Student: The target is Immunity protein 50, from Bacteroidota: MNFENFYWHDAIIKNIVINRNSPGIKDEIEIEIIFPNNNERVNFIFEGVYWVKMNLNFGIIADESILQAHLLKKDDKDLINLCSLWKGNVSSVELNVYEILLNSTGGKIKIIARRFKVDKL

The starting minibinder is: SEKEKVFEEFVEEHKKILEEHGDDPKEYIREHHPFFLKLLRAYFEKKGVELSDEEAIKFLDSYINSN

Modelled complex:
Amino acid sequence: MNFENFYWHDAIIKNIVINRNSPGIKDEIEIEIIFPNNNERVNFIFEGVYWVKMNLNFGIIADESILQAHLLKKDDKDLINLCSLWKGNVSSVELNVYEILLNSTGGKIKIIARRFKVDKL
Amino acid sequence: SEKEKVFEEFVEEHKKILEEHGDDPKEYIREHHPFFLKLLRAYFEKKGVELSDEEAIKFLDSYINSN
């Protein structure tokens, strides 16, 4: 499954859930998305999350929509900083850097996690 | 058992890293329990060895509470 092959442009984010009830066992972020090309409603589940940063602008009247999404390279600054923070202990796990850029000014969601999966709603 | 051997490998790897940074491995792992729990589960997955959530917690707690 290829993260960059979804029809991200102008997709609508409907809900974001961060579950911290079982730290270390279930560290997941769920993002519910409606894609514009077919109005398909799906739930993206990021699994094994080690780090997240969200810059969200709540001053807009419309639904939050996506500009573009990328799977970033392993030289990403935030990934390097995460590895340094944990003294290299994360080197035993393969991590992916997911970036979702929002149409709102300066908005983005960045997730460092093991994988993602997609559940059709 | 195979699970015990895989766990000992995991501990030895991270103990070495932590000692090289001047940390007490048991204390550091205790302070960052969810982080190492997640790493342990990923390590077992990489080795293709089954590990339940209960087993992962039991292994990690046994190490950090040992002398």
């Amino acid at each position: 499954m290829n993260f960059e092959n979804f029809y991200w442009h102008d997709a609508i984010i409907k809900n974001i859930v961060i579950n911290r009830n079982s730290p270390g066992i279930k560290d997941e972020i769920e993002i519910e998305i409606i894609f514009p090309n077919n109005n398909e409603r799906v739930n993206f589940i990021f699994e094994g999350v080690y780090w997240v940063k969200m810059n969200l602008n709540f001053g807009i009247i419309a639904d939050e929509s996506i500009l573009q999404a990328h799977l970033l390279k392993k030289d990403d600054k935030d990934l390097i900083n995460l590895c340094s923070l944990w003294k290299g202990n994360v080197s035993s796990v393969e991590l992916n850097v997911y970036e979702i850029l929002l149409n709102s000014t300066g908005g983005k969601i960045k997730i460092i996690a093991r994988r993602f999966k997609v559940d059709k709603l | 058992s195979e699970k015990e051997k895989v766990f000992e490998e995991f501990v030895e790897e991270h103990k070495k890293i932590l000692e090289e940074h001047g940390d007490d491995p048991k204390e550091y792992i205790r302070e960052h329990h969810p982080f190492f729990l997640k790493l342990l589960r990923a390590y077992f997955e990489k080795k293709g060895v089954e590990l339940s959530d209960e087993e992962a917690i039991k292994f990690l707690d046994s190490y950090i509470n040992s002398n």

Tutor: Every structure and outcome here comes from a prediction model; no binding was measured.

Student: What happens with isoleucine in place of the binder's Leu37 and phenylalanine in place of Leu39?

Tutor: Leu37 touches the target's Gly24 and Ile25, and Leu39 its Tyr50, Asn89 and Val93. Predicted binding is much weaker, so the starting design remains the parent. Ile37 makes no lasting contact, while Phe39 reaches Trp86 and Val90, perhaps crowding the binder's Phe35, which loses Tyr50 and Val90.

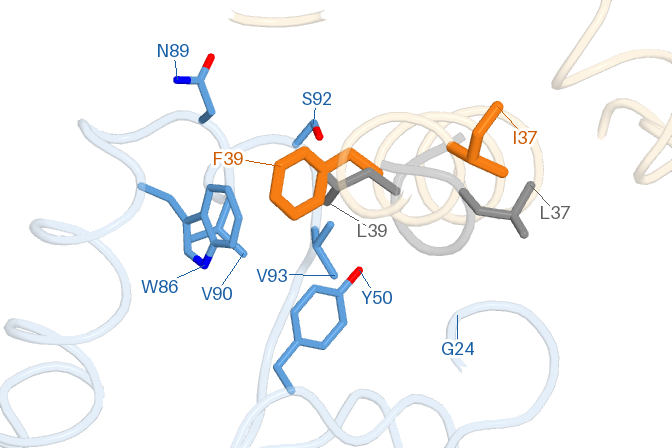
Phe39 and Ile37 near target Gly24, Tyr50 and Trp86, with old side chains gray, new ones orange and target residues blue. Here and below, any dashes link polar atoms that lie close in one sampled model; the text goes by what most predictions agree on, which may be fewer bonds.

Student: And asparagine in place of His21, with leucine in place of Phe35?

Tutor: His21 meets target Lys87; Phe35 lies against Tyr50, Trp86, Asn89 and Val90. This candidate comes out ahead in the prediction and becomes the parent. Asn21 keeps Lys87, and Leu35 keeps just Tyr50 and Trp86. Leucine may fit more easily, but either mutation could be responsible.

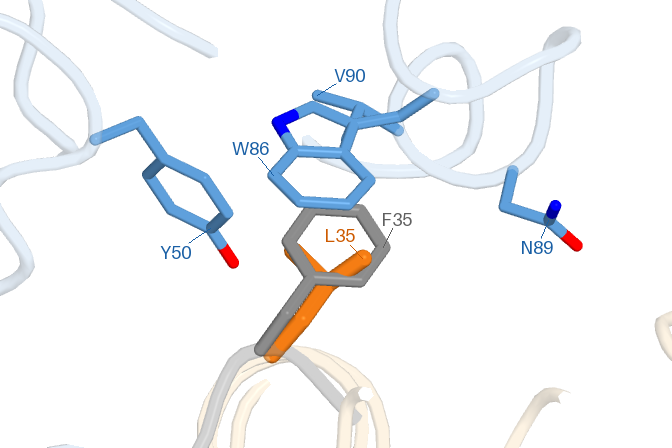
Leucine replacing Phe35, by target Tyr50 and Trp86.

Student: What about phenylalanine in place of Ile17 and tyrosine in place of Ala42?

Tutor: Ile17 touches target Asn89, and Ala42 touches Val93 and Arg114. Predicted affinity hardly moves, and the parent stays. Phe17 adds Lys87 and Gly88, and Tyr42 hydrogen-bonds to the backbone of Ser92 and Glu94. Packing lost elsewhere against Lys87 and Asn89 may offset these gains.

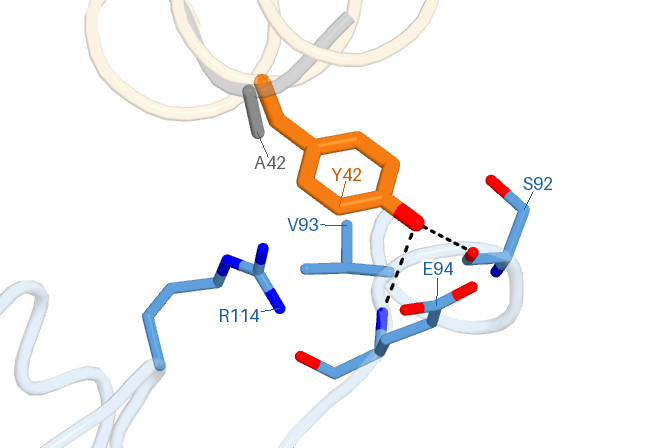
Tyrosine replacing Ala42, by target Ser92, Val93 and Glu94.

Student: Alanine in place of His14, and serine in place of Asp53?

Tutor: In the binder's first helix, His14 packs against target Asn89 and hydrogen-bonds to it; in the fourth, Asp53 touches Ile25. The predicted effect is strongly negative. Ser53 keeps its contact, but Ala14 scarcely reaches Asn89, making that the likelier cause.

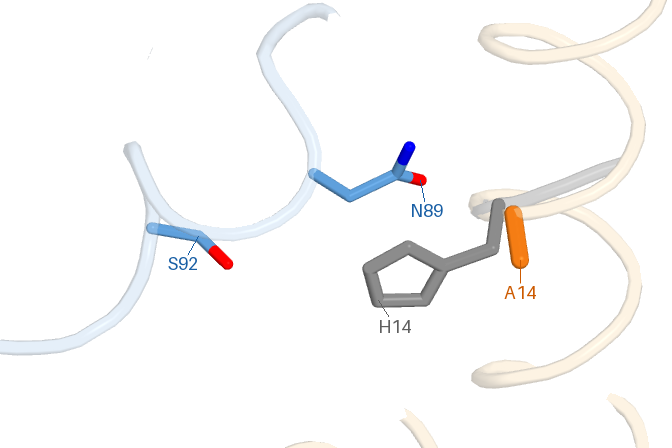
Alanine replacing His14, by target Asn89 and Ser92.

Student: How about methionine in place of Lys38?

Tutor: From the binder's third helix, Lys38 touches target Gly24 and Tyr50 and forms a salt bridge with Asp27. Predicted affinity is higher, making this the new parent. Met38 gives up the salt bridge but still touches all three, plus Gly48. An uncharged chain may be cheaper to bury here.

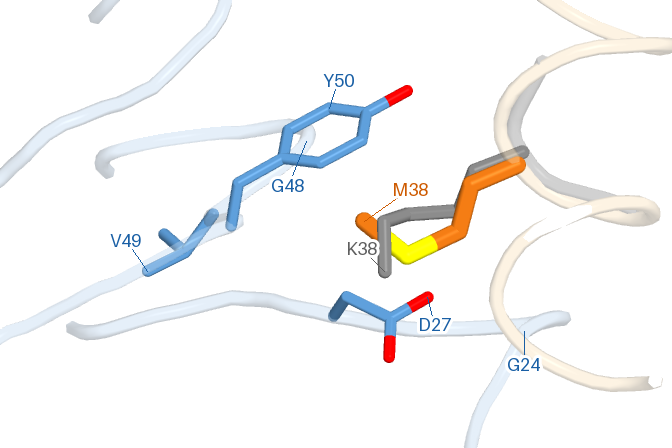
Methionine replacing Lys38, by target Asp27, Gly48 and Tyr50.

Student: Then methionine in place of His14, with glutamine in place of Met38?

Tutor: His14 holds target Asn89, and Met38 has the contacts just described. By the model, this candidate is far less likely to bind. Gln38 hydrogen-bonds to Asp27 and the Val49 backbone, but Met14 only grazes Asn89, and the binder's Tyr28 loses Lys87. Suspicion again falls on position 14.

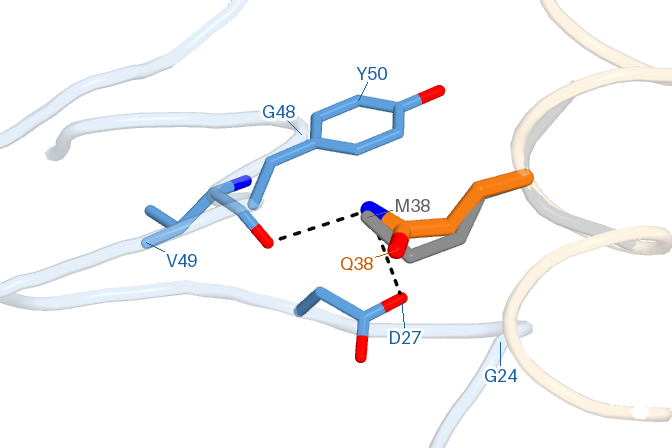
Glutamine replacing Met38, by target Asp27, Val49 and Tyr50.

Student: What does glutamine in place of Leu35 do?

Tutor: Leu35 rests against the target's Tyr50 and Trp86. Predicted binding is weaker. Gln35 keeps only Trp86, which the binder's His32 no longer touches. A polar amide probably suits these aromatic rings less than leucine does.

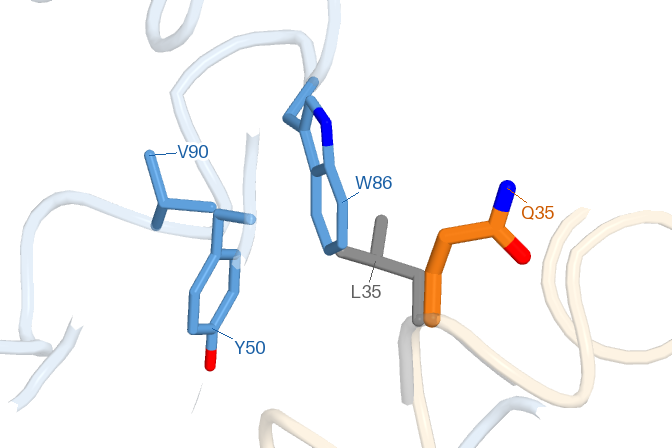
Glutamine replacing Leu35, by target Tyr50 and Trp86.

Student: And lysine in place of Asp53?

Tutor: Asp53 touches target Ile25. The predicted effect is neutral, so the parent is kept. Lys53 makes the same contact, suggesting that charge matters little here.

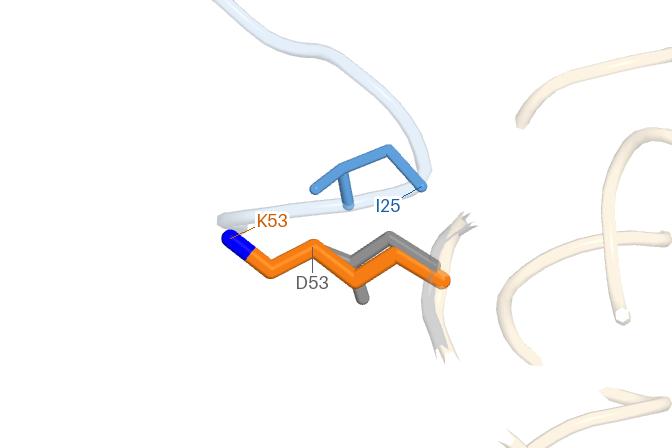
Lysine replacing Asp53, by target Ile25.

Student: Histidine in place of Phe36, with methionine in place of Leu39?

Tutor: Both original residues touch target Asn89, and Leu39 also meets Tyr50 and Val90. The candidate falls behind in the prediction. His36 trades packing for a hydrogen bond to Asn89, while Met39 adds Val93. Burying a polar ring or ordering a flexible chain could be costly; the pair cannot tell us which.

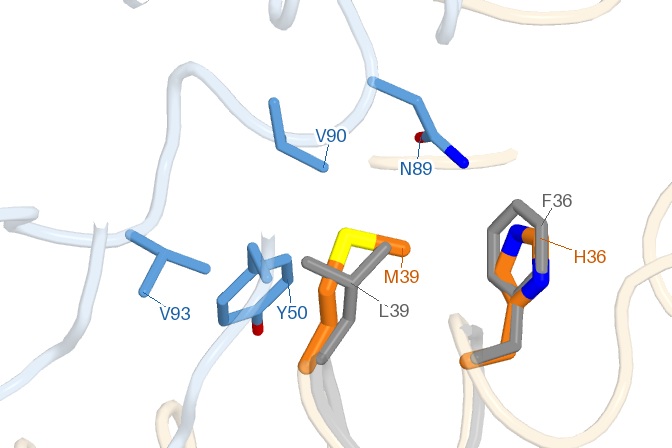
Met39 and His36 near target Tyr50, Asn89 and Val93.

Student: What about alanine in place of Leu35 and threonine in place of Asp53?

Tutor: Leu35 spans target Tyr50 and Trp86, and Asp53 meets Ile25. Predicted affinity is lower. Thr53 retains Ile25, though the binder's Ile57 loses it. Ala35, like glutamine, misses Tyr50, which suggests that contact matters.

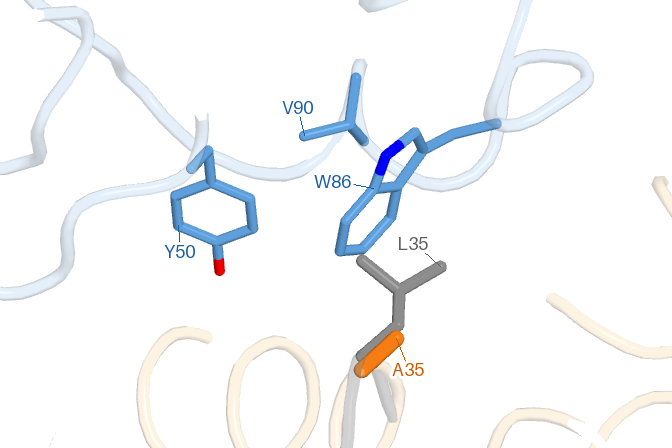
Alanine replacing Leu35, by target Tyr50 and Trp86.

Student: Phenylalanine in place of Arg41?

Tutor: Arg41 lies against target Ile25 and hydrogen-bonds to the backbone of Gly24 and Ile25. Predicted binding is about the same, and the parent stands. Phe41 keeps only the packing, so those bonds may add little, or the ring may compensate.

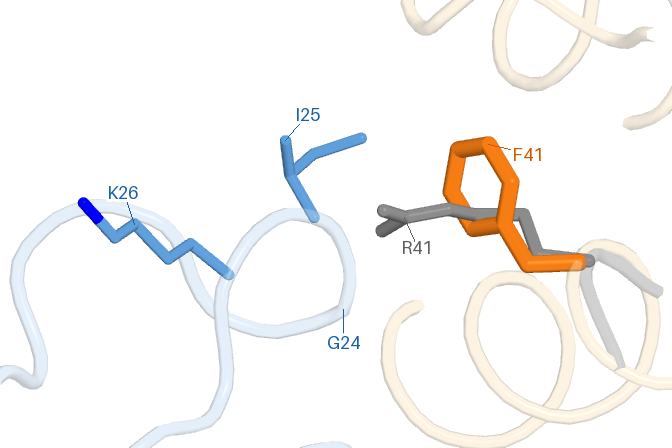
Phenylalanine replacing Arg41, by target Gly24 and Ile25.

Student: How does glutamine in place of His14 fare?

Tutor: His14 offers target Asn89 both packing and a hydrogen bond. The predicted effect is negative. Gln14 keeps the bond without the packing, and the binder's Tyr28 loses Lys87. A hydrogen bond alone seems insufficient.

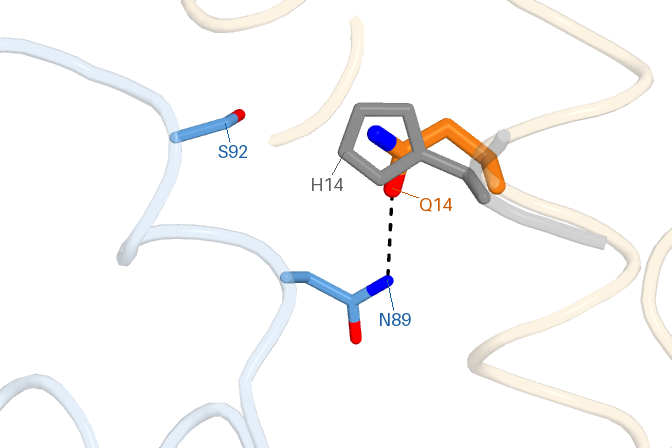
Glutamine replacing His14, by target Asn89.

Student: Tyrosine in place of Leu37, with aspartate in place of Glu45?

Tutor: Leu37 touches target Gly24, and Glu45 forms salt bridges with Arg114 and Arg115. The model makes this candidate less likely to bind. Tyr37 adds Ile25 and Asp45 keeps both bridges, so the contacts leave the decline unexplained.

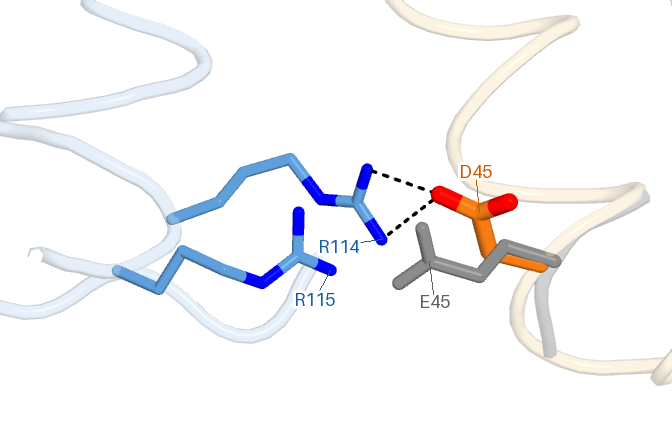
Aspartate replacing Glu45, by target Arg114 and Arg115.

Student: What about glutamine in place of Met38 by itself?

Tutor: Met38 touches target Gly24, Asp27, Gly48 and Tyr50. The two designs come out level in the prediction, so methionine stays. Gln38 loses Gly48 but bonds to Asp27 and the Val49 backbone. Either uncharged chain seems acceptable, which points to Met14 as the cause of the earlier pair's large drop.

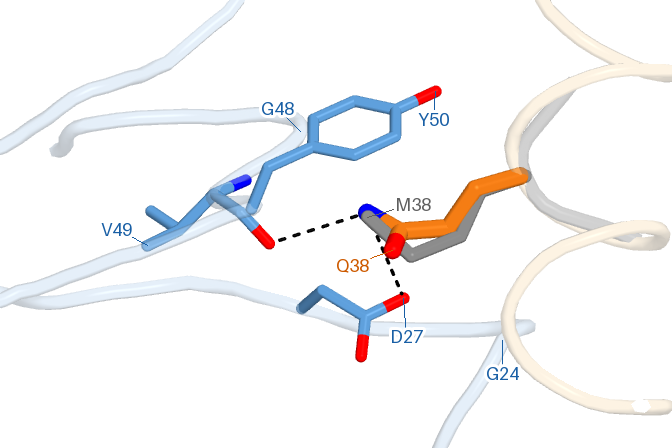
Glutamine replacing Met38, by target Asp27, Gly48 and Val49.

Student: And tyrosine in place of His14?

Tutor: His14, as before, packs against target Asn89 and bonds to it. Predicted affinity is essentially unchanged, as is the parent. Tyr14 keeps the packing and hydrogen-bonds to Ser92 and the Asn89 backbone, though the binder's Phe36 loses Asn89. A ring able to hydrogen-bond may be what alanine, methionine and glutamine lack.

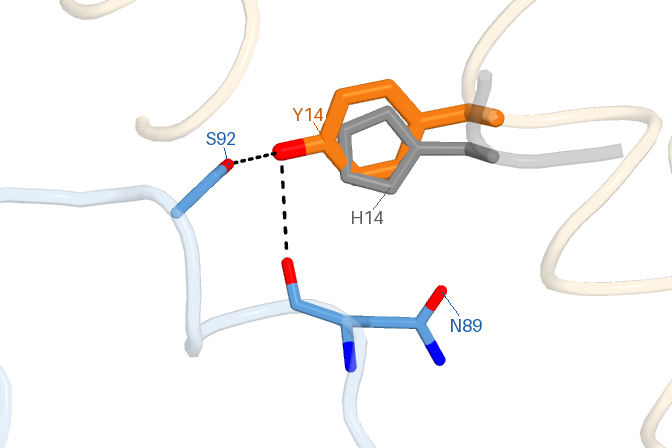
Tyrosine replacing His14, by target Asn89 and Ser92.

Student: Tyrosine in place of Leu39, with glutamate in place of Arg41?

Tutor: Leu39 sits against target Tyr50, Asn89 and Val90, while Arg41 holds the Gly24 and Ile25 backbone. Predicted binding is far weaker. The model cannot place the binder reliably, so new contacts are unknown. Tyrosine may be too bulky, or glutamate may repel backbone carbonyls.

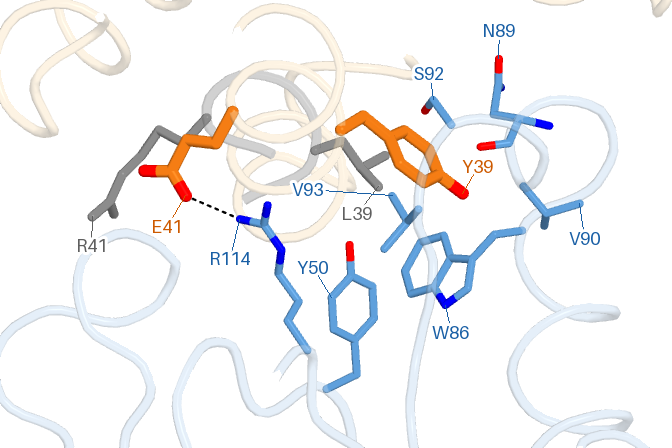
Tyr39 and Glu41, with target Tyr50, Asn89 and Val90.

Student: Which design is best overall?

Tutor: The one carrying Asn21, Leu35 and Met38, which is far ahead of the start in the prediction and has a confidently modelled interface: SEKEKVFEEFVEEHKKILEENGDDPKEYIREHHPLFLMLLRAYFEKKGVELSDEEAIKFLDSYINSN

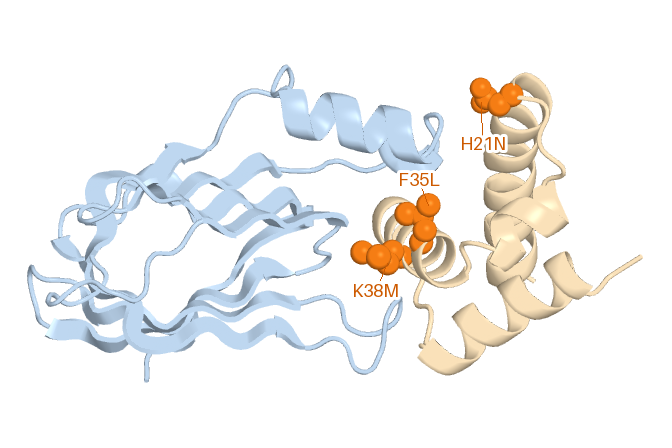
The final complex, with the target pale blue, the binder pale orange and its changed side chains as orange spheres.

Student: So what does this target want from a binder?

Tutor: The predictions favor a largely nonpolar third helix against the target's Tyr50, Trp86 and Asn89, with leucine at binder positions 35 and 39 and an uncharged methionine or glutamine at 38. They also favor histidine or tyrosine at 14, facing Asn89. Phe36, Leu37 and Glu45, the last paired with target Arg114 and Arg115, seem worth keeping, though they change only in paired mutations. Position 41 tolerates phenylalanine, and 53 a reversed charge. The choices to avoid, by the model, are nonaromatic residues at 14, small or polar ones at 35, lysine at 38 and probably large rings at 39.